The binder, an antibody Fv, covers a patch of helices and connecting loops on a cyanovirin-N domain-containing protein from Desulfovibrionaceae. The patch mixes exposed tyrosines with polar and charged side chains.

Target: MYKIILTTILTLLMSAHTGLCENLCDQIYNSDLYHLCSDEPELIKNGDLRNLGMGQCNLIENENIYYYCKGDNGQIIDRNWRALADGNCHLISGDQGLYYYCKKKINKKPR

Starting design: VH: EVQLQESGPSLVKPSQTLSLTCSVTGDSVTSGLWNWIRKFPGNKLEYMGYIDDSGNAAYNPSLESRISITRDTSKNQYYLQLNSVTTEDTATYFCARFYEDPADEYWGQGTTLTVSS VL: QAVVTQESALTTSPGETVTLTCRSSTGAITEDHIVNWVQEKPDHLFTGLIGGKNNRVPGVPARFSGSLIGDKAALTITGAQTEDEAIYFCALIYKLQFVFGGGTKLTVL

Folding the sequences together gives this model.
């Protein structure tokens, strides 16, 4: 009995934190990045971003997105994609979608 | 400096399709977020939808069955199409550009549309 | 289905500081939210004031500033002027849509 109640309370607390993190995607107004952030890759229209969301790294044509997908951060030249890969979200500029995607990813760590 | 100007008919009959053009100068329609907003008699604003820098559109769910937003990058214009209009679509229609970093927001002067027989 | 709530009307005097607020039905507005403030003057003249993370749009007078107060977004006019008499809208982003508030009519007497 108490184990079920404790599990329910823990689930509610984690849902509150996860809900706070998931609200970050709601701020994205680029539709492909919104769907990437929301884990809806089937709704992404851009081929490289869809392949990133699907984990199909070898189908990605843009080199920065490809190396991000493979986890080869040292090969990423684009400043914003490099910042995303390093978890340095505050260094992302000129791309609010990527900024919020980055913030979402680092806030999921305590799961 | 970004400037936007709406153009299109001022009167449309019920059941017809409204088509509006936003002409943009000072930046490319491939840069930023390009929006349609309307203001009803009674001063209520309704966000209608946008076309983003990748050419993908998203719409207010209340309009999704009737709305289309497209662009022509060679003319630096973007468009609103609203099908099956009724008198409740009578409003002033605005195009607007929103950009978040750095913060930019530019509005057209609006074009008034009346839906009447 | 987000609802954005603003004061319907406020009155101030030239030289006074006035603060307009913006509340979301979806929860507290935090530093991670994008809040847009726009001014409407007669004959449908819309001028963007604040965007992004409370940043002034270039060319907007320094008397306009955006901030957070508790769980609401705020627009503050420090030293209001008679030409600031207008309707002020806030807008929030929610699931690929901007959601406008009902607008605050500011009277400067």
């Amino acid at each position: 009995m108490y184990k079920i109640i404790l599990t329910t309370i823990l689930t509610l607390l984690m849902s509150a934190h996860t809900g706070l993190c998931e609200n970050l995607c709601d701020q994205i107004y680029n539709s492909d990045l919104y769907h990437l952030c929301s884990d809806e890759p089937e709704l992404i229209k851009n081929g490289d971003l869809r392949n990133l969301g699907m984990g199909q790294c070898n189908l990605i044509e843009n080199e920065n997105i490809y190396y991000y997908c493979k986890g080869d951060n040292g090969q990423i030249i684009d400043r914003n994609w490099r910042a995303l890969a390093d978890g340095n979200c505050h260094l992302i500029s000129g791309d609010q979608g990527l900024y919020y995607y980055c913030k979402k990813k680092i806030n999921k760590k305590p799961r | 400096e970004v400037q936007l100007q709406e153009s299109g008919p001022s009167l449309v009959k019920p059941s017809q399709t409204l088509s509006l053009t936003c002409s943009v100068t000072g930046d490319s329609v491939t840069s930023g977020l390009w929006n349609w907003i309307r203001k009803f008699p009674g001063n209520k604003l309704e966000y209608m939808g946008y076309i983003d820098d990748s050419g993908n559109a998203a719409y207010n769910p209340s309009l999704e069955s009737r709305i289309s937003i497209t662009r022509d990058t060679s003319k630096n214009q973007y468009y609103l199409q609203l099908n099956s209009v009724t008198t409740e679509d009578t409003a002033t229609y605005f195009c607007a550009r929103f950009y978040e970093d750095p913060a930019d927001e530019y509005w057209g002067q609006g074009t008034t549309l009346t839906v009447s027989s | 289905q987000a609802v954005v709530t603003q004061e319907s009307a406020l009155t101030t005097s030239p030289g006074e500081t006035v603060t307009l607020t913006c509340r979301s039905s979806t929860g507290a507005i935090t530093e991670d939210h994008i809040v847009n403030w726009v001014q409407e003057k007669p004959d449908h003249l819309f001028t963007g004031l604040i965007g992004g993370k409370n940043n002034r749009v270039p060319g907007v007078p320094a008397r306009f500033s955006g901030s957070l107060i508790g769980d609401k977004a705020a627009l503050t006019i420090t030293g209001a002027q008679t030409e600031d008499e207008a309707i002020y809208f806030c807008a929030l982003i929610y699931k690929l849509q901007f959601v406008f508030g009902g607008g605050t009519k500011l009277t400067v007497l």

Numbering is sequential along each chain. All structures and outcomes here are computed, and none comes from an experiment.

## Step 1: light-chain D32T

Light-chain D32, in CDR-L1, rests against target L24, forms a salt bridge with K103 and hydrogen-bonds to Y100 through its backbone. Against the starting design, D32T is predicted to bind less well. Threonine keeps the backbone bond and adds a hydrogen bond to target E22, but losing both the L24 contact and the salt bridge probably costs more. The start remains the working design.

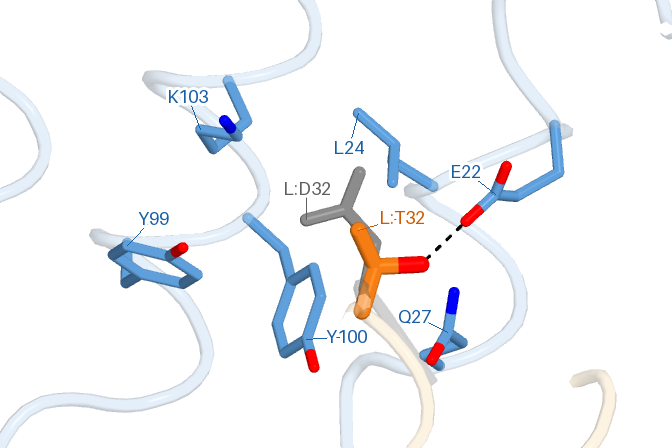
Light-chain D32T near target E22, L24, Y100 and K103, with the old side chain gray, the new one orange and target residues blue. The close-ups each come from a single predicted structure, whose polar contacts are dashed; the discussion ignores those that don't recur across predictions.

## Step 2: heavy-chain D101T

Heavy-chain D101, in CDR-H3, hydrogen-bonds to the backbone of target G94. The D101T variant shows essentially unchanged predicted binding. Threonine makes no lasting target contact, which suggests the bond contributes little. Aspartate stays.

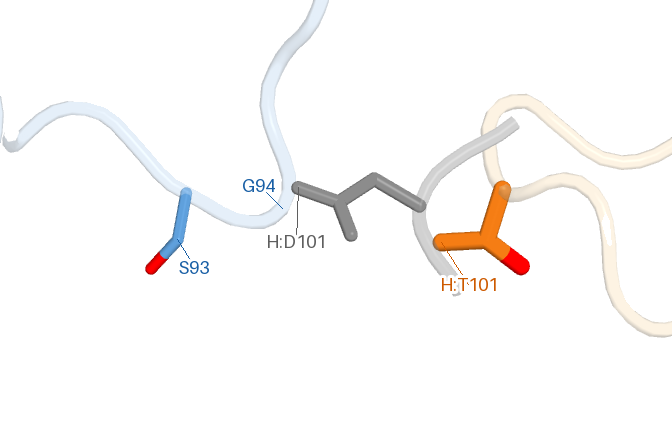
Heavy-chain D101T beside target S93 and G94.

## Step 3: heavy-chain N56G

Heavy-chain N56, in CDR-H2, hydrogen-bonds to target D32. Modelled binding after N56G is worse than that of the working design. Glycine only grazes target S31 and K45, and light-chain K53 stops leaning on target Y99. The missing bond to D32 is a plausible cause, and N56 is kept.

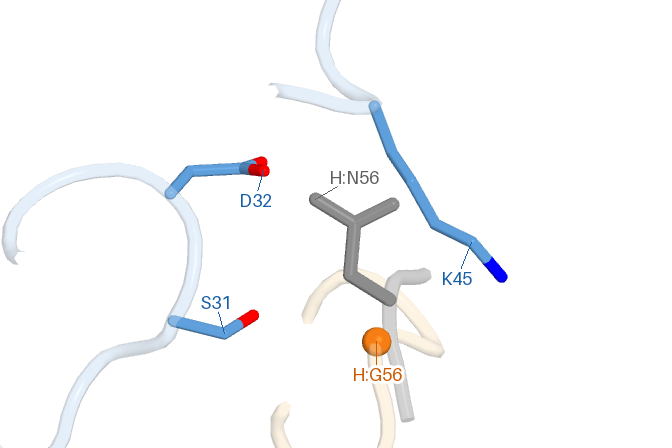
Heavy-chain N56G with target S31, D32 and K45.

## Step 4: heavy-chain N56A

Alanine now replaces the same asparagine, the partner of target D32. With N56A, the modelled complex seems more loosely bound. The methyl group just brushes target K45 and cannot donate a hydrogen bond. Glycine's flexibility is therefore unlikely to be the whole explanation for the previous step. N56 stays.

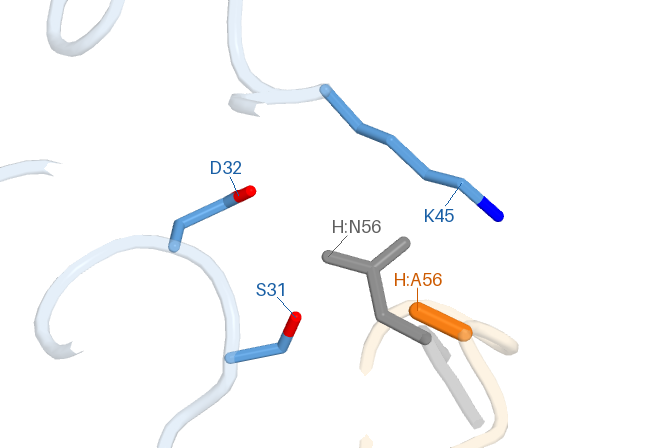
Heavy-chain N56A with target S31, D32 and K45.

## Step 5: heavy-chain E100Q

Heavy-chain E100, in CDR-H3, lies against target Y29 and Q96. E100Q versus the working design is a predicted tie. Glutamine keeps the Y29 contact and loses Q96, so neither the charge nor that second contact appears important. The replacement is not adopted.

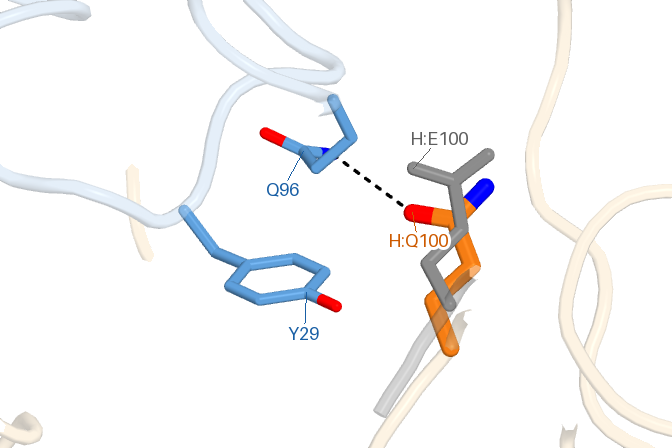
Heavy-chain E100Q next to target Y29 and Q96.

## Step 6: light-chain D32R

This replacement reverses the charge of the aspartate that touches target L24 and Y100 and pairs with K103. The D32R variant shows far poorer predicted binding. The complex cannot be placed with confidence, so there are no new contacts to trust. Repulsion between arginine and target K103 is a reasonable guess, and aspartate is retained.

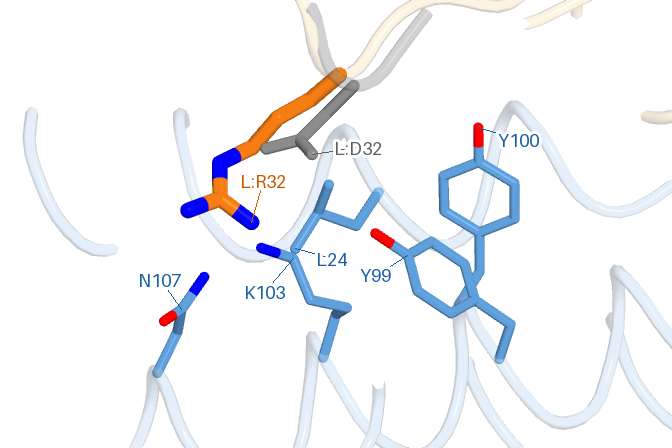
Light-chain D32R laid onto the working design's pose, near target L24, Y100 and K103.

## Step 7: heavy-chain N56D

Here the amide that bonds to target D32 becomes a carboxylate of similar shape. Binding after N56D is computed to be worse than the working design's. Aspartate forms a salt bridge with target K45 instead, and light-chain K53 again loses its packing against target Y99. All three replacements of N56 give up the bond to D32, which points to a hydrogen-bond donor being useful here. Asparagine stays.

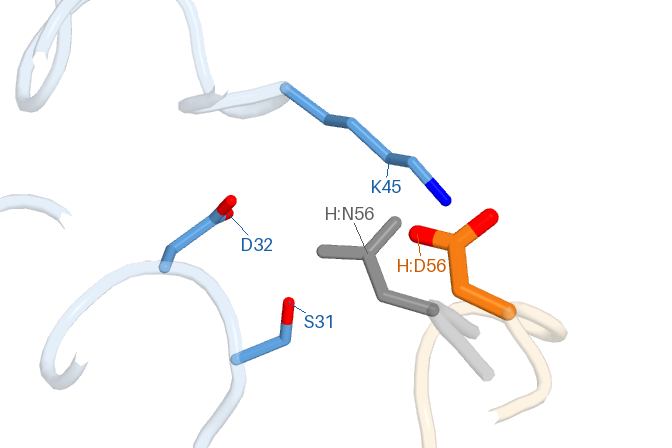
Heavy-chain N56D with target S31, D32 and K45.

## Step 8: light-chain L96Q

Light-chain L96, in CDR-L3, nestles against target Y29, S31 and Y34. With L96Q, the predicted complex seems less tightly bound. Glutamine still touches Y34 and hydrogen-bonds to S31 and the backbones of D26 and Y29. However, light-chain H33 loses contact with target Q27, and light-chain Y94 with target D26. The new bonds probably fail to repay the lost packing and the cost of stripping water from an amide. Leucine is kept.

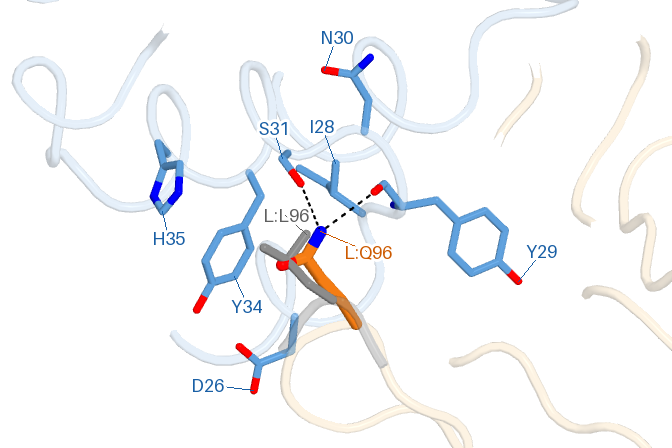
Light-chain L96Q among target D26, Y29, S31 and Y34.

## Step 9: heavy-chain D101S

Serine replaces the aspartate that bonds to the backbone of target G94. Between D101S and the working design, predicted binding is about even. Serine hardly reaches G94, and heavy-chain E100 slips off target Y29. As with threonine, the lost bond seems dispensable. The working design is unchanged.

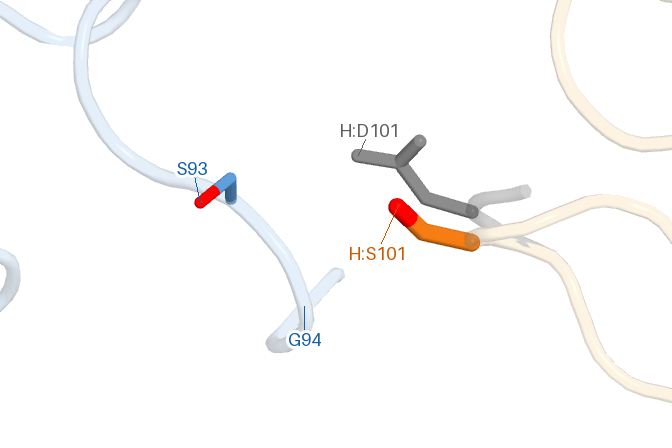
Heavy-chain D101S beside target S93 and G94.

## Step 10: light-chain I93W

Light-chain I93, in CDR-L3, touches target Q27 and hydrogen-bonds to it through its backbone. The I93W variant shows better predicted binding. Tryptophan spreads across target Q27, I28 and Y29 and hydrogen-bonds to the I28 backbone. The indole likely suits this stretch because it combines a broad face with an NH donor.

The neighbours adjust too. Light-chain I34 trades its bond to target Q27 and its Y100 contact for packing against Q27 and Y29, while light-chain K53 loses its bond to target Y99. I93W enters the working design.

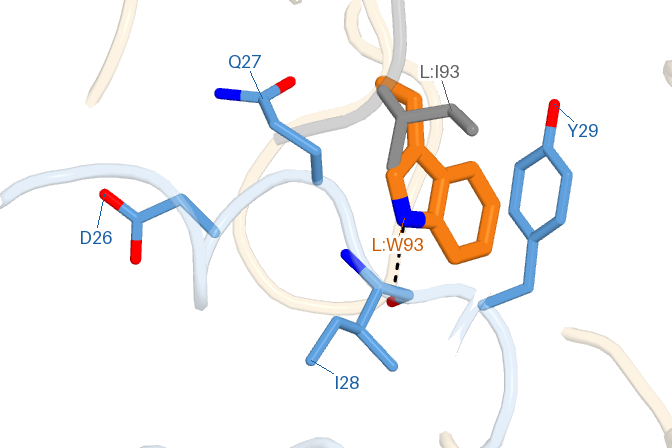
Light-chain I93W against target Q27, I28 and Y29.

## Step 11: light-chain W93L

Leucine replaces the tryptophan that spans target Q27, I28 and Y29. Expected binding after W93L is worse than that of the working design. Leucine reaches Q27 and Y29 but neither touches nor bonds to I28, and light-chain I34 loses target Y29. Hydrogen bonds return elsewhere, including that of heavy-chain D52 to the target S31 backbone, without making up the difference. A smaller aliphatic group appears insufficient, so W93 stays.

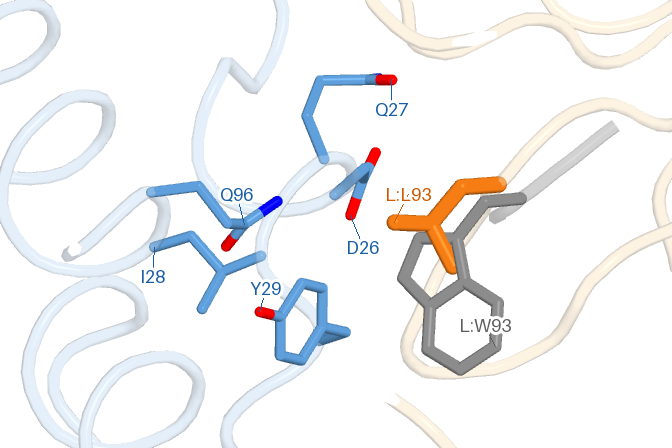
Light-chain W93L against target Q27, I28 and Y29.

## Step 12: light-chain Y94R

Light-chain Y94, in CDR-L3, sits against target D26. With Y94R, the modelled complex seems more tightly bound. Arginine preserves that contact and adds a salt bridge to D26, while light-chain K53 gains a hydrogen bond to target Y100. Giving the carboxylate a positive partner is the likely benefit. Y94R is carried forward.

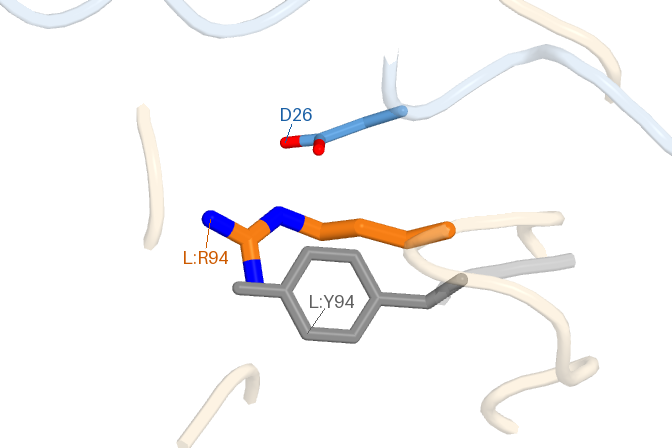
Light-chain Y94R beside target D26.

## Step 13: heavy-chain Y50L

Heavy-chain Y50, in CDR-H2, hydrogen-bonds to the backbone of target Y29. Y50L and the working design come out level in predicted binding. Leucine has no persistent target contact, so the tyrosine's bond apparently adds little. Y50 is retained.

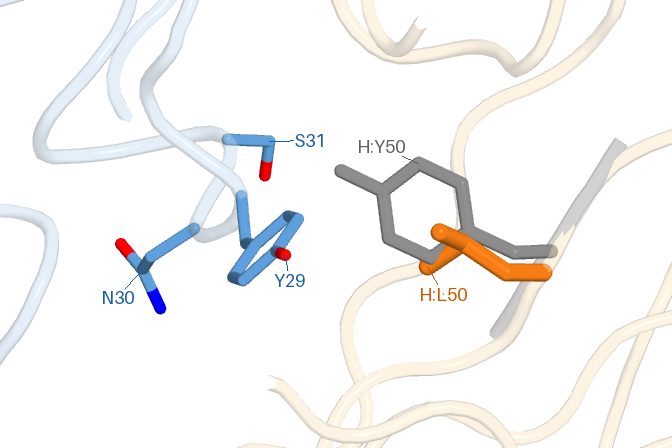
Heavy-chain Y50L near target Y29, N30 and S31.

## Step 14: light-chain D32F

An aromatic ring replaces the aspartate that contacts target L24, Y100 and K103. The D32F variant shows about the same predicted binding. Phenylalanine keeps the backbone bond and lies against target L20, L24, Y100 and K103. Light-chain K53 loses its bond to target Y100, and light-chain W93 its packing against target I28. The wider nonpolar contact may offset the missing salt bridge, something threonine is probably too small to do. Aspartate stays.

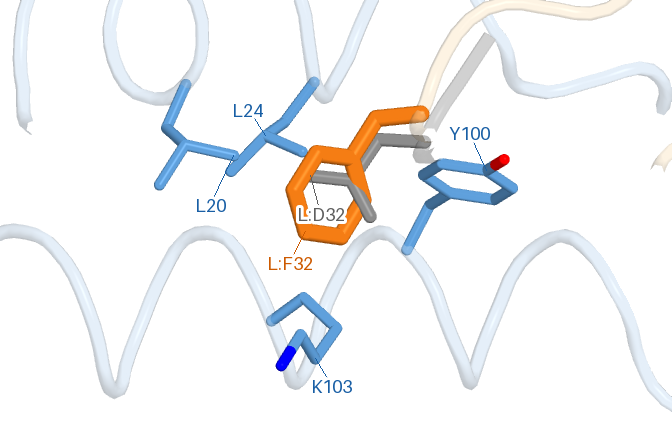
Light-chain D32F among target L20, L24, Y100 and K103.

## Step 15: heavy-chain D52E

In the working design, heavy-chain D52 in CDR-H2 only skims target N30 and S31. Predicted binding after D52E is better than the working design's. Glutamate rests against N30 and hydrogen-bonds to N30, S31 and the S31 backbone, although light-chain W93 loses its packing against target I28. One extra methylene presumably brings the carboxylate within reach of these donors. D52E is adopted.

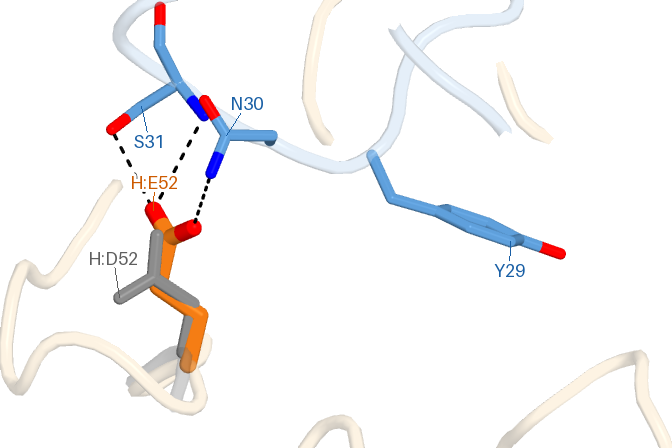
Heavy-chain D52E with target Y29, N30 and S31.

## Step 16: light-chain I34L

Light-chain I34, in CDR-L1, touches target Q27 and Y29 and bonds to Q27 through its backbone. With I34L, the modelled complex seems just as tightly bound. Leucine loses the bond but keeps both packing contacts, suggesting that either isomer fills the space adequately. Isoleucine is kept.

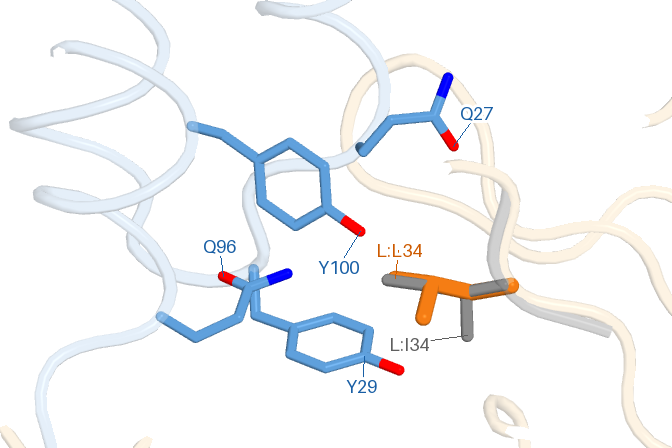
Light-chain I34L near target Q27, Y29, Q96 and Y100.

## What the target wants

The best design carries light-chain I93W + Y94R and heavy-chain D52E. It is predicted to bind far better than the start, with a confidently modelled interface.

Final design: VH: EVQLQESGPSLVKPSQTLSLTCSVTGDSVTSGLWNWIRKFPGNKLEYMGYIEDSGNAAYNPSLESRISITRDTSKNQYYLQLNSVTTEDTATYFCARFYEDPADEYWGQGTTLTVSS VL: QAVVTQESALTTSPGETVTLTCRSSTGAITEDHIVNWVQEKPDHLFTGLIGGKNNRVPGVPARFSGSLIGDKAALTITGAQTEDEAIYFCALWRKLQFVFGGGTKLTVL

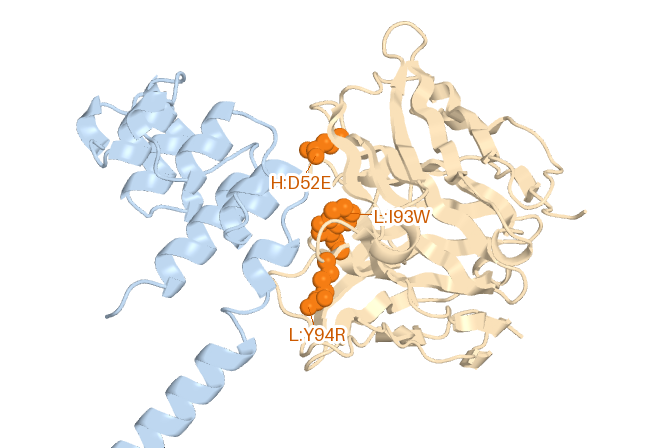
The final complex, with the target pale blue, the binder pale orange and side chains that differ from the start as orange spheres.

Target residues D26 through S31, together with Y34, carry most of the modelled interface. In the light chain, the predictions favor tryptophan at 93 over Q27 to Y29, arginine at 94 against D26, and nonpolar leucine at 96 beside Y34. Either isoleucine or leucine serves at 34. Light-chain position 32, facing target L24 and K103, accepts aspartate or phenylalanine.

In the heavy chain, they favor glutamate at 52, long enough to reach target N30 and S31. Asparagine is preferred at 56, although its bond to target D32 is not evident in the final model. Heavy-chain positions 50, 100 and 101 tolerate the replacements tried.

The predictions argue against threonine and especially arginine at light-chain 32, smaller aliphatic residues at light-chain 93, glutamine at light-chain 96, and glycine, alanine or aspartate at heavy-chain 56. They also caution against valuing a new hydrogen bond or salt bridge without checking which contacts it displaces.